# Substitutions in a minibinder against a GGDEF domain-containing protein

The target is a GGDEF domain-containing protein from an Actinomycetota bacterium.

Target sequence (possibly a single domain): MSELIFDELTGLMTPYHFYESAKRLRSWADRKGQPLSLISIRIPFLADDDLVACARSLNSELRGGDLLARMGNFVFVLLLVGDETSAGHLVFRLSHTIKPQLAFESTWLSRDEDISVGLDRLSV

Starting binder sequence: SIFFDKLEEIMRKALELLPTKSAEELREFLISEMKKHGKLFKYPIEYVKKMSDEEIKKNIKNYFQ

In silico complex, binder last:
């Protein structure tokens, strides 16, 4: 069932794994009063090896607790334990560190808001 | 971003051609369209050149998936 959990090409979370992990993280964050933010990452038209390298570079920049998933073939999604300011700092760092040109959008999740509603705001 | 807006336009045209064109015809189409925008697509042109025929067709099919 590794393909159910991890994307075979990039090793990132599948959408299934992301939703399951996000539910658990949301429950924890709500109990702790911690904010959550979503970041969508649009990827340029890349060869498979470059897409894999991009995924690995993004992973190396994350802190423990952050979730990174391949939600579309050229769309990654990041769930960050942090507010809008924290998301902005991360986007700034990723945009200056990661090799291919990427497009980032972020939104914070209000309490009790379905993850899918936040993803819809990002057109994911 | 202007880059991603233009890229999306190009990829939608490529997707329309996918059923009827060979990988080489699609590669040539992508490079030609990208060159219309000067240096904006310098690196995407290189990415397209390095892709295999299988990757070209697969990645056009999958770009919006």
């Amino acid at each position: 069932m590794s393909e159910l959990i991890f994307d075979e090409l990039t090793g990132l979370m599948t959408p299934y794994h992301f939703y399951e992990s996000a539910k658990r993280l949301r429950s924890w964050a709500d109990r702790k009063g911690q904010p959550l933010s979503l970041i969508s990452i649009r990827i340029p038209f890349l060869a498979d090896d470059d897409l894999v390298a991009c995924a690995r570079s993004l992973n190396s920049e994350l802190r423990g607790g952050d979730l990174l998933a391949r939600m579309g073939n050229f769309v990654f999604v990041l769930l960050l334990v942090g507010d809008e300011t924290s998301a902005g700092h991360l986007v700034f760092r990723l945009s200056h560190t990661i090799k291919p040109q990427l497009a980032f959008e972020s939104t914070w999740l209000s309490r009790d808001e379905d993850i899918s509603v936040g993803l819809d705001r990002l057109s994911v | 971003s202007i880059f991603f807006d233009k890229l999306e336009e190009i990829m939608r045209k490529a997707l329309e051609l996918l059923p009827t064109k060979s990988a080489e015809e699609l590669r040539e189409f992508l490079i030609s369209e990208m060159k219309k925008h000067g240096k904006l697509f310098k690196y995407p042109i290189e990415y397209v050149k390095k892709m295999s025929d299988e990757e070209i067709k697969k990645n056009i099919k999958n770009y919006f998936q």

All structures here are predictions, and every change in binding is a computational estimate drawn from them, not a measurement.

## Helix 4 and the adjoining loop

Trial 1 makes E55N in the starting design and is predicted to be strongly deleterious. Glu55, in the binder's helix 4, rests against target Ala47 and hydrogen-bonds to the backbone of target Asp48, despite lying near that residue's negative charge. Asparagine removes the like charge, but the complex can no longer be modelled confidently. Its shorter side chain may fail to reach the backbone.

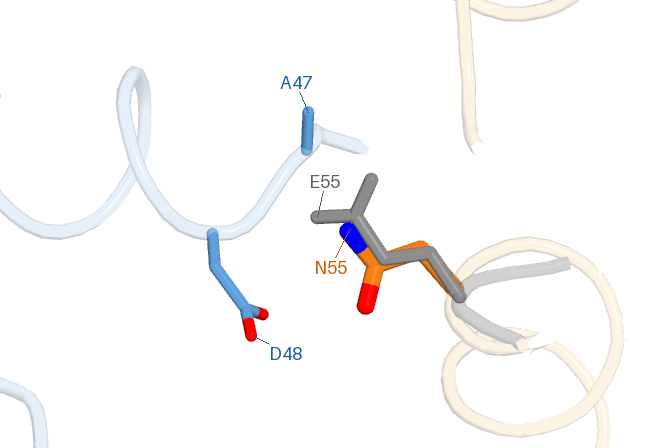
E55N laid onto the earlier design's pose, with the old side chain in gray, the new one in orange, and target Ala47 and Asp48 in blue. Throughout, dashed lines are the polar contacts of just the one model drawn; the description keeps to bonds found in a majority of the models.

In trial 2, E55R is also predicted to be highly deleterious. Arginine could in principle pair with target Asp48, yet no reliable binding arrangement emerges. It cannot accept a hydrogen bond as glutamate does, which suggests that the backbone contact matters more than matching charges.

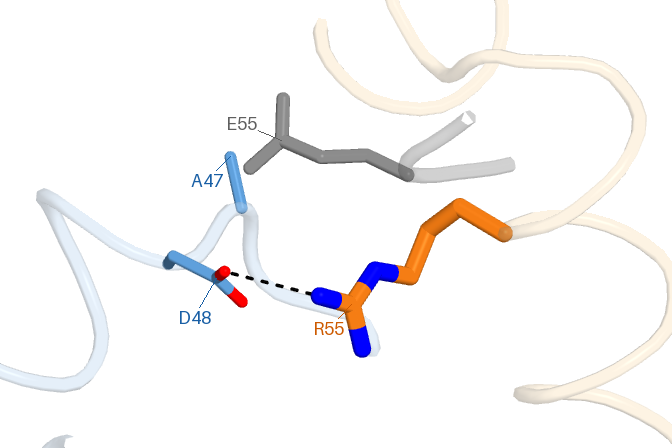
E55R beside target Ala47 and Asp48.

E55A, in trial 3, brings another strongly deleterious prediction. Alanine suits a helix, but its methyl group cannot hydrogen-bond to target Asp48 and offers little surface to Ala47. The binder's placement becomes uncertain, and the starting design remains the current lead.

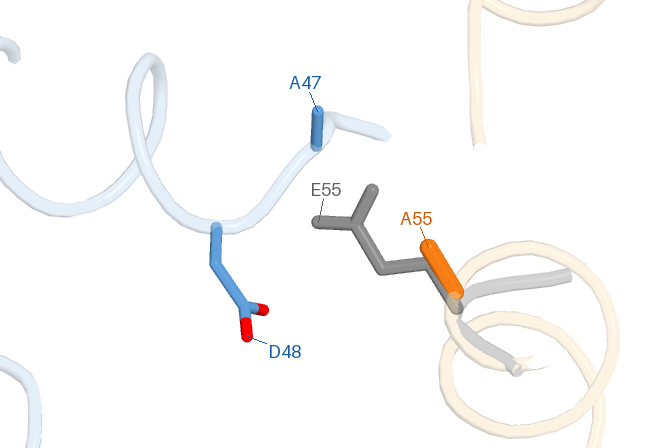
E55A overlaid on the earlier pose, with target Ala47 and Asp48.

Trial 4 tests M51L, which is predicted to be severely deleterious. Binder Met51, in the loop before helix 4, lies against target Phe45, Leu46 and Ala47. Leucine is also hydrophobic, but the variant has no dependable docked structure. A branched side chain may be unable to follow this surface as the longer, flexible methionine does.

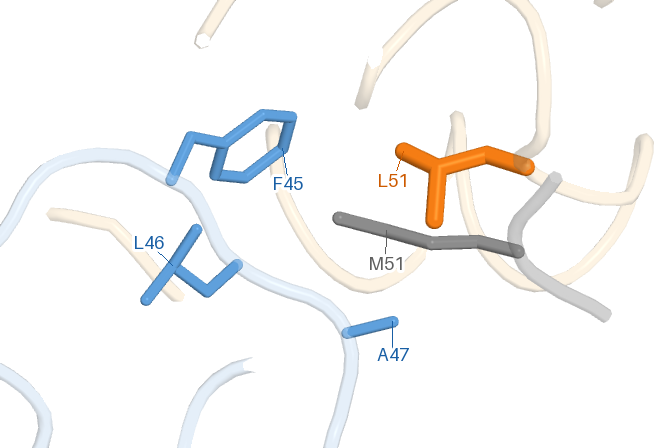
M51L with target Phe45, Leu46 and Ala47.

## Around the target loop from Phe45 to Asp48

The substitution in trial 5, V48T, is predicted to be beneficial. Val48 in the binder's helix 3 packs against target Phe45, whereas threonine only grazes the ring. Threonine has a similar shape, with a hydroxyl in place of a methyl group, and the lighter contact does not explain the gain. The V48T variant becomes the current lead.

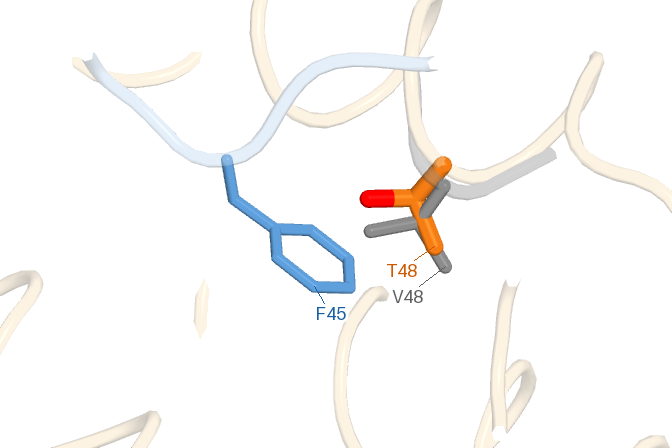
V48T next to target Phe45.

Trial 6 repeats E55N on this new background, and the prediction is again strongly deleterious. In the current lead, Glu55 touches both Ala47 and Asp48 of the target and keeps its backbone hydrogen bond. With asparagine the binding mode is unresolved, so Thr48 does not appear to relax the need for glutamate.

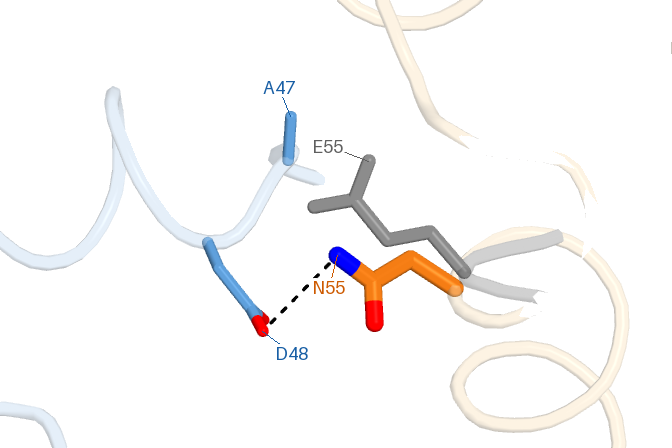
E55N near target Ala47 and Asp48.

For N59Q, trial 7 predicts a large deleterious effect. Asn59 in binder helix 4 sits against target Phe45 and Phe74 and hydrogen-bonds to the backbone of Leu46. Glutamine keeps the amide but yields no trustworthy complex. Hydrogen bonds depend on distance and angle, and the extra methylene probably moves the amide out of position.

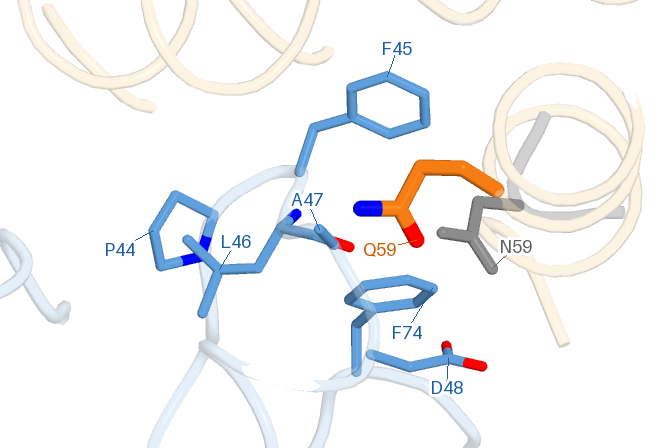
N59Q laid onto the earlier pose, among target residues including Phe45, Leu46 and Phe74.

## Helix 1 at target Pro44 and Gln101

Trial 8 introduces F3E, predicted to be highly deleterious. The ring of binder Phe3 lies against target Pro44 and Gln101. Glutamate gives up this packing for a hydrogen bond to Gln101. Elsewhere, binder Phe4, Leu7 and Lys50 lose their packing against target Gln101, Pro44 and Ala47, respectively. The new polar contact seems a poor exchange for an aromatic face against proline and the packing around it.

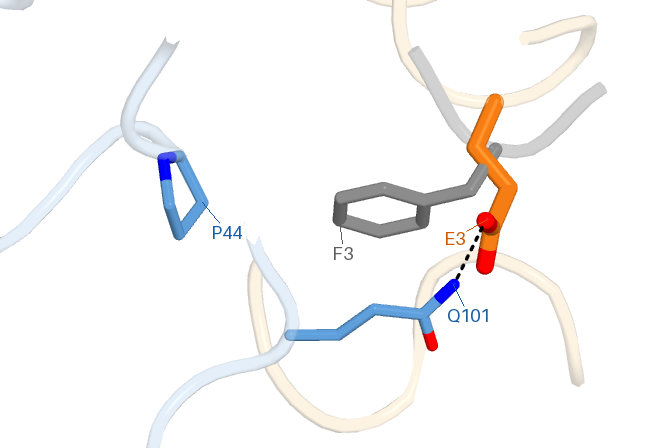
F3E with target Pro44 and Gln101.

## From helix 3 to the C-terminus

In trial 9, M51S is predicted to be strongly deleterious. Serine is small and polar, and is unlikely to cover target Phe45, Leu46 and Ala47 as methionine does. The binder can no longer be placed with confidence. Together with M51L, this suggests that the position needs both reach and nonpolar surface.

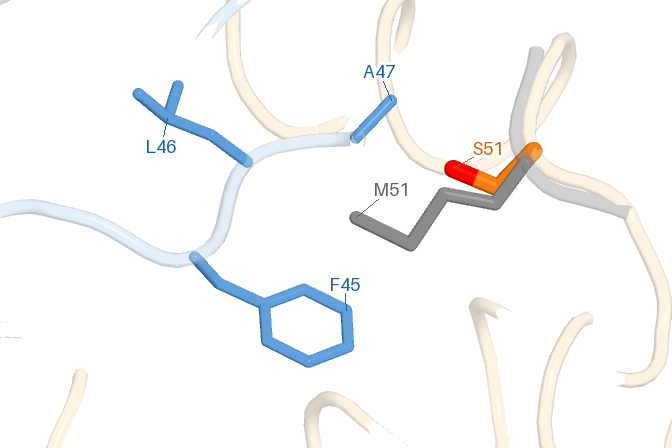
M51S overlaid on the earlier pose, beside target Phe45, Leu46 and Ala47.

A severely deleterious prediction follows for E55H in trial 10. Histidine can form hydrogen bonds, but its ring probably cannot reproduce glutamate's approach to target Ala47 and the Asp48 backbone. Like asparagine, arginine and alanine, it removes the negative charge and leaves the docking uncertain.

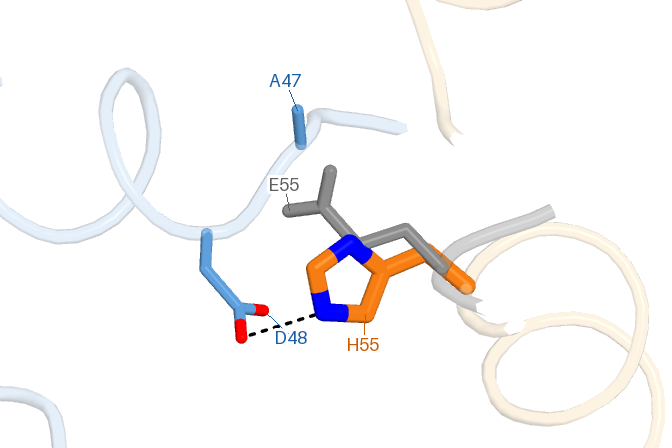
E55H beside target Ala47 and Asp48.

Trial 11 makes Q65E at the binder's C-terminus, with an effect predicted to be strongly deleterious. Gln65 hydrogen-bonds to target Asn73 through its own backbone, which glutamate shares, so these contacts do not explain why the variant lacks a reliable bound structure. An added negative charge near the terminal carboxylate is one possible cause.

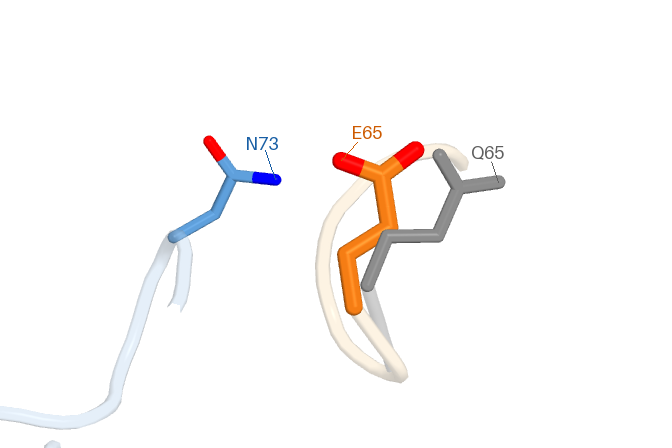
Q65E laid onto the earlier pose, with target Asn73.

Y47L, in trial 12, is predicted to be highly deleterious. Tyr47 in binder helix 3 rests against target Leu46 and Asp50, and with leucine no convincing complex forms in the prediction. Leucine might suit the nonpolar Leu46, but it is shorter than tyrosine and has no polar group to present to Asp50.

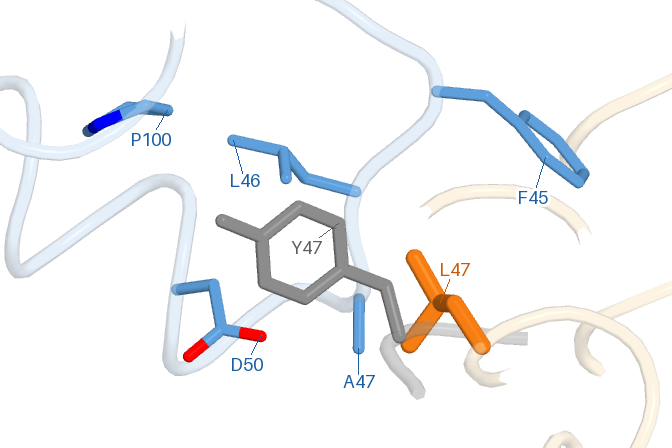
Y47L with target Phe45, Leu46, Ala47, Asp50 and Pro100.

Trial 13 tests Y63Q, and the predicted effect is large and deleterious. Tyr63 in binder helix 4 sets its ring against target Phe45 and Phe74 while hydrogen-bonding to the backbone of Ile43. The glutamine variant has no well-defined binding mode, plausibly because it lacks both the aromatic surface and the reach. The current lead still carries only V48T.

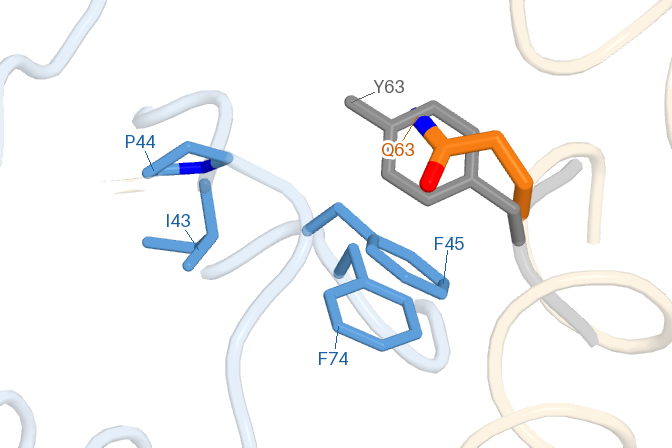
Y63Q overlaid on the earlier pose, with target Ile43, Pro44, Phe45 and Phe74.

In trial 14, Y47R is predicted to be beneficial. Arginine preserves the packing against target Leu46 and Asp50 and adds a salt bridge to Asp50. Its long aliphatic stem and charged tip appear to suit a patch that is part nonpolar and part acidic, which would also account for the result with leucine.

Neighbouring contacts shift too. Binder Tyr43 now touches target Leu46 and Lys99 and hydrogen-bonds to Asp50, while binder Lys50 loses its contact with target Ala47 and its own salt bridge to Asp50. The gain may therefore reflect the whole rearrangement. Y47R joins V48T in the current lead.

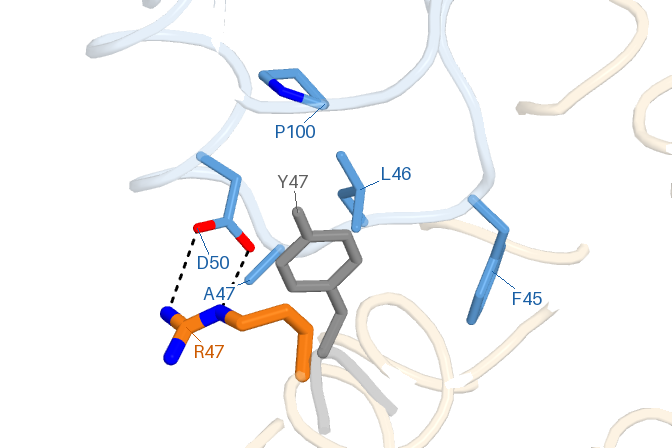
Y47R with target Phe45, Leu46, Ala47, Asp50 and Pro100.

## The aromatic pair on helix 1

Trial 15 makes F3Y, for which the prediction is beneficial. Unlike glutamate, tyrosine keeps a ring against target Pro44 and Gln101. Elsewhere, the binder's own Pro44 gains contact with target Leu46, and binder Phe4 loses contact with target Gln101. The new hydroxyl shows no hydrogen bond to the target, so the source of the gain is unclear. F3Y is carried forward with V48T + Y47R.

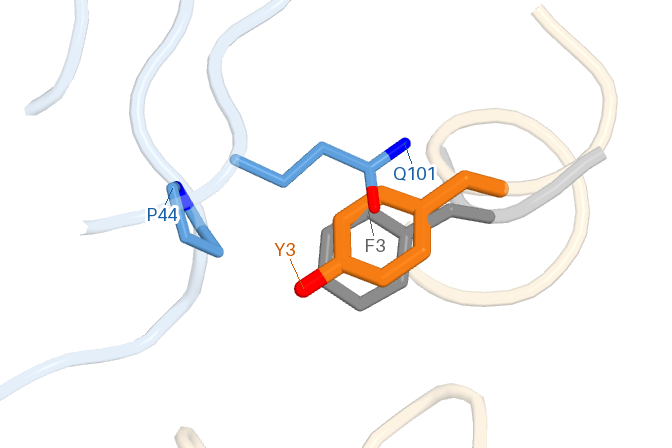
F3Y with target Pro44 and Gln101.

F4K, in trial 16, is predicted to be severely deleterious. Binder Phe4 spans a broad patch formed by target Arg42, Ile43, Pro44, Leu102 and Ala103. With lysine, the binder's position on the target is in doubt. A narrow, charged chain probably covers this largely nonpolar surface poorly and may also be repelled by Arg42.

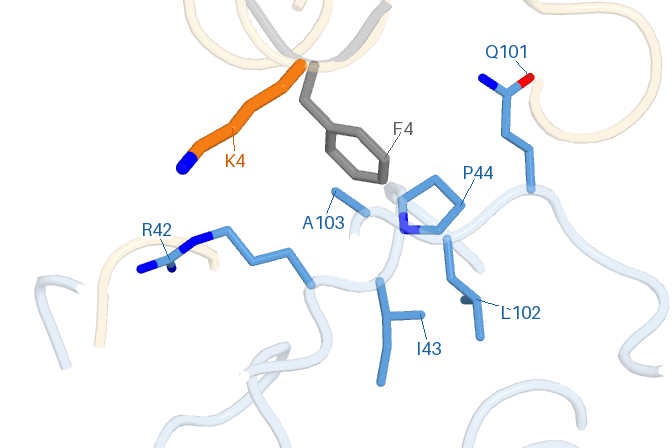
F4K laid onto the earlier pose, with target Arg42, Ile43, Pro44, Gln101, Leu102 and Ala103.

Trial 17 gives a strongly deleterious prediction for Y3V. Where tyrosine lies against target Pro44 and Gln101, valine makes no consistent contact with the target. It is probably too short, and its branched shape is less suited to a helix. Read alongside F3E and F3Y, the result suggests that hydrophobicity alone is insufficient and that an aromatic ring is preferred.

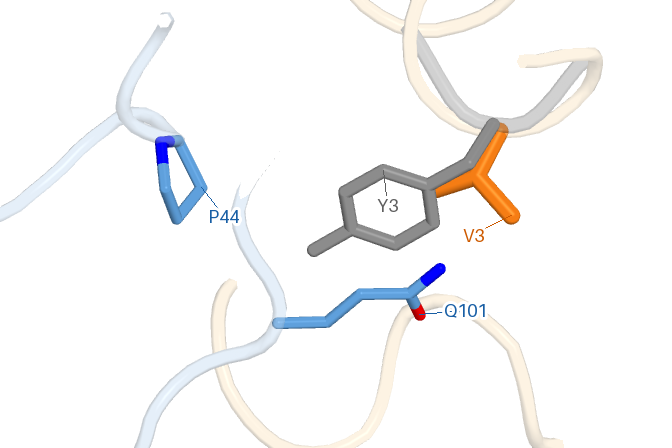
Y3V near target Pro44 and Gln101.

## Helix 4 at target Phe45

In trial 18, I56A is predicted to be highly deleterious. Binder Ile56 is among the nonpolar residues that surround target Phe45, and trimming it to alanine leaves no credible model of the complex. The smaller side chain may open a cavity beside the ring or loosen the binder's helical bundle. Ile56 is retained.

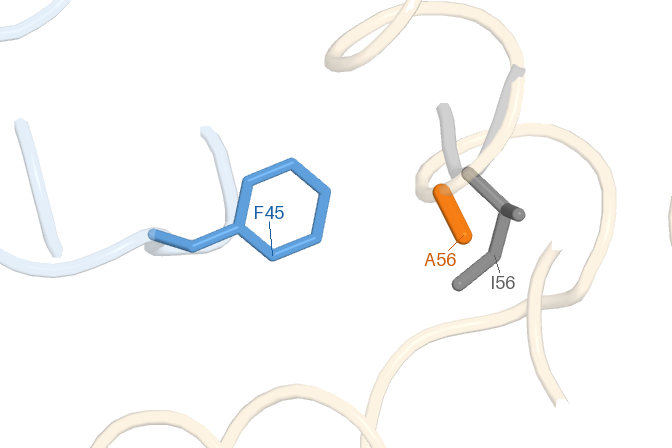
I56A next to target Phe45.

## The interface as a whole

The best design overall comes from trial 15 and carries F3Y + Y47R + V48T. Together these substitutions are predicted to be strongly beneficial relative to the start, and the interface is modelled with confidence.

Final binder sequence: SIYFDKLEEIMRKALELLPTKSAEELREFLISEMKKHGKLFKYPIERTKKMSDEEIKKNIKNYFQ

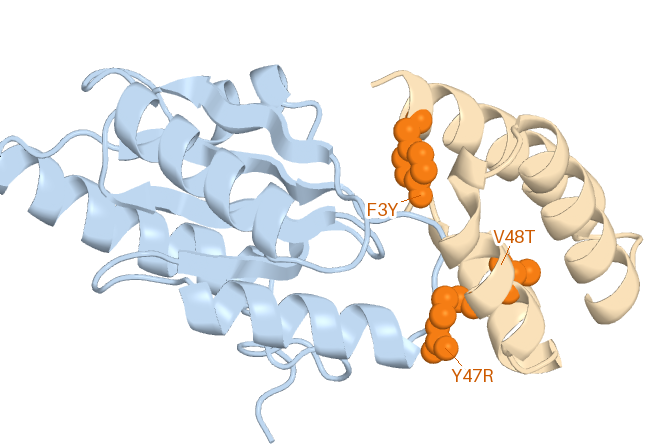
The whole final complex, with the target in pale blue, the binder in pale orange, and the side chains changed by F3Y + Y47R + V48T as orange spheres.

The predictions favor a binder that encloses target Phe45 in nonpolar side chains. Binder Met51, Ile56 and Tyr63 contribute to this pocket, along with Met11, Leu30, Met34 and Ile60, which are untested. Around target Pro44, the preference is for aromatic rings on helix 1, with tyrosine at position 3 and phenylalanine at position 4.

The favored polar contacts appear to depend on exact geometry. Binder Glu55, Asn59 and Tyr63 hydrogen-bond to the target backbone at Asp48, Leu46 and Ile43, respectively. At binder position 47, arginine supplies both a stem for target Leu46 and a positive charge for Asp50. Threonine at binder position 48 and glutamine at 65 are also preferred, for reasons the contacts leave open.

The predictions argue against shrinking or reshaping the side chains around target Phe45, replacing the helix 1 rings with small or charged residues, lengthening binder Asn59, or placing leucine at position 47 or glutamate at 65. They also consistently favor keeping binder Glu55, whose backbone hydrogen bond and packing seem to outweigh the like charge beside it.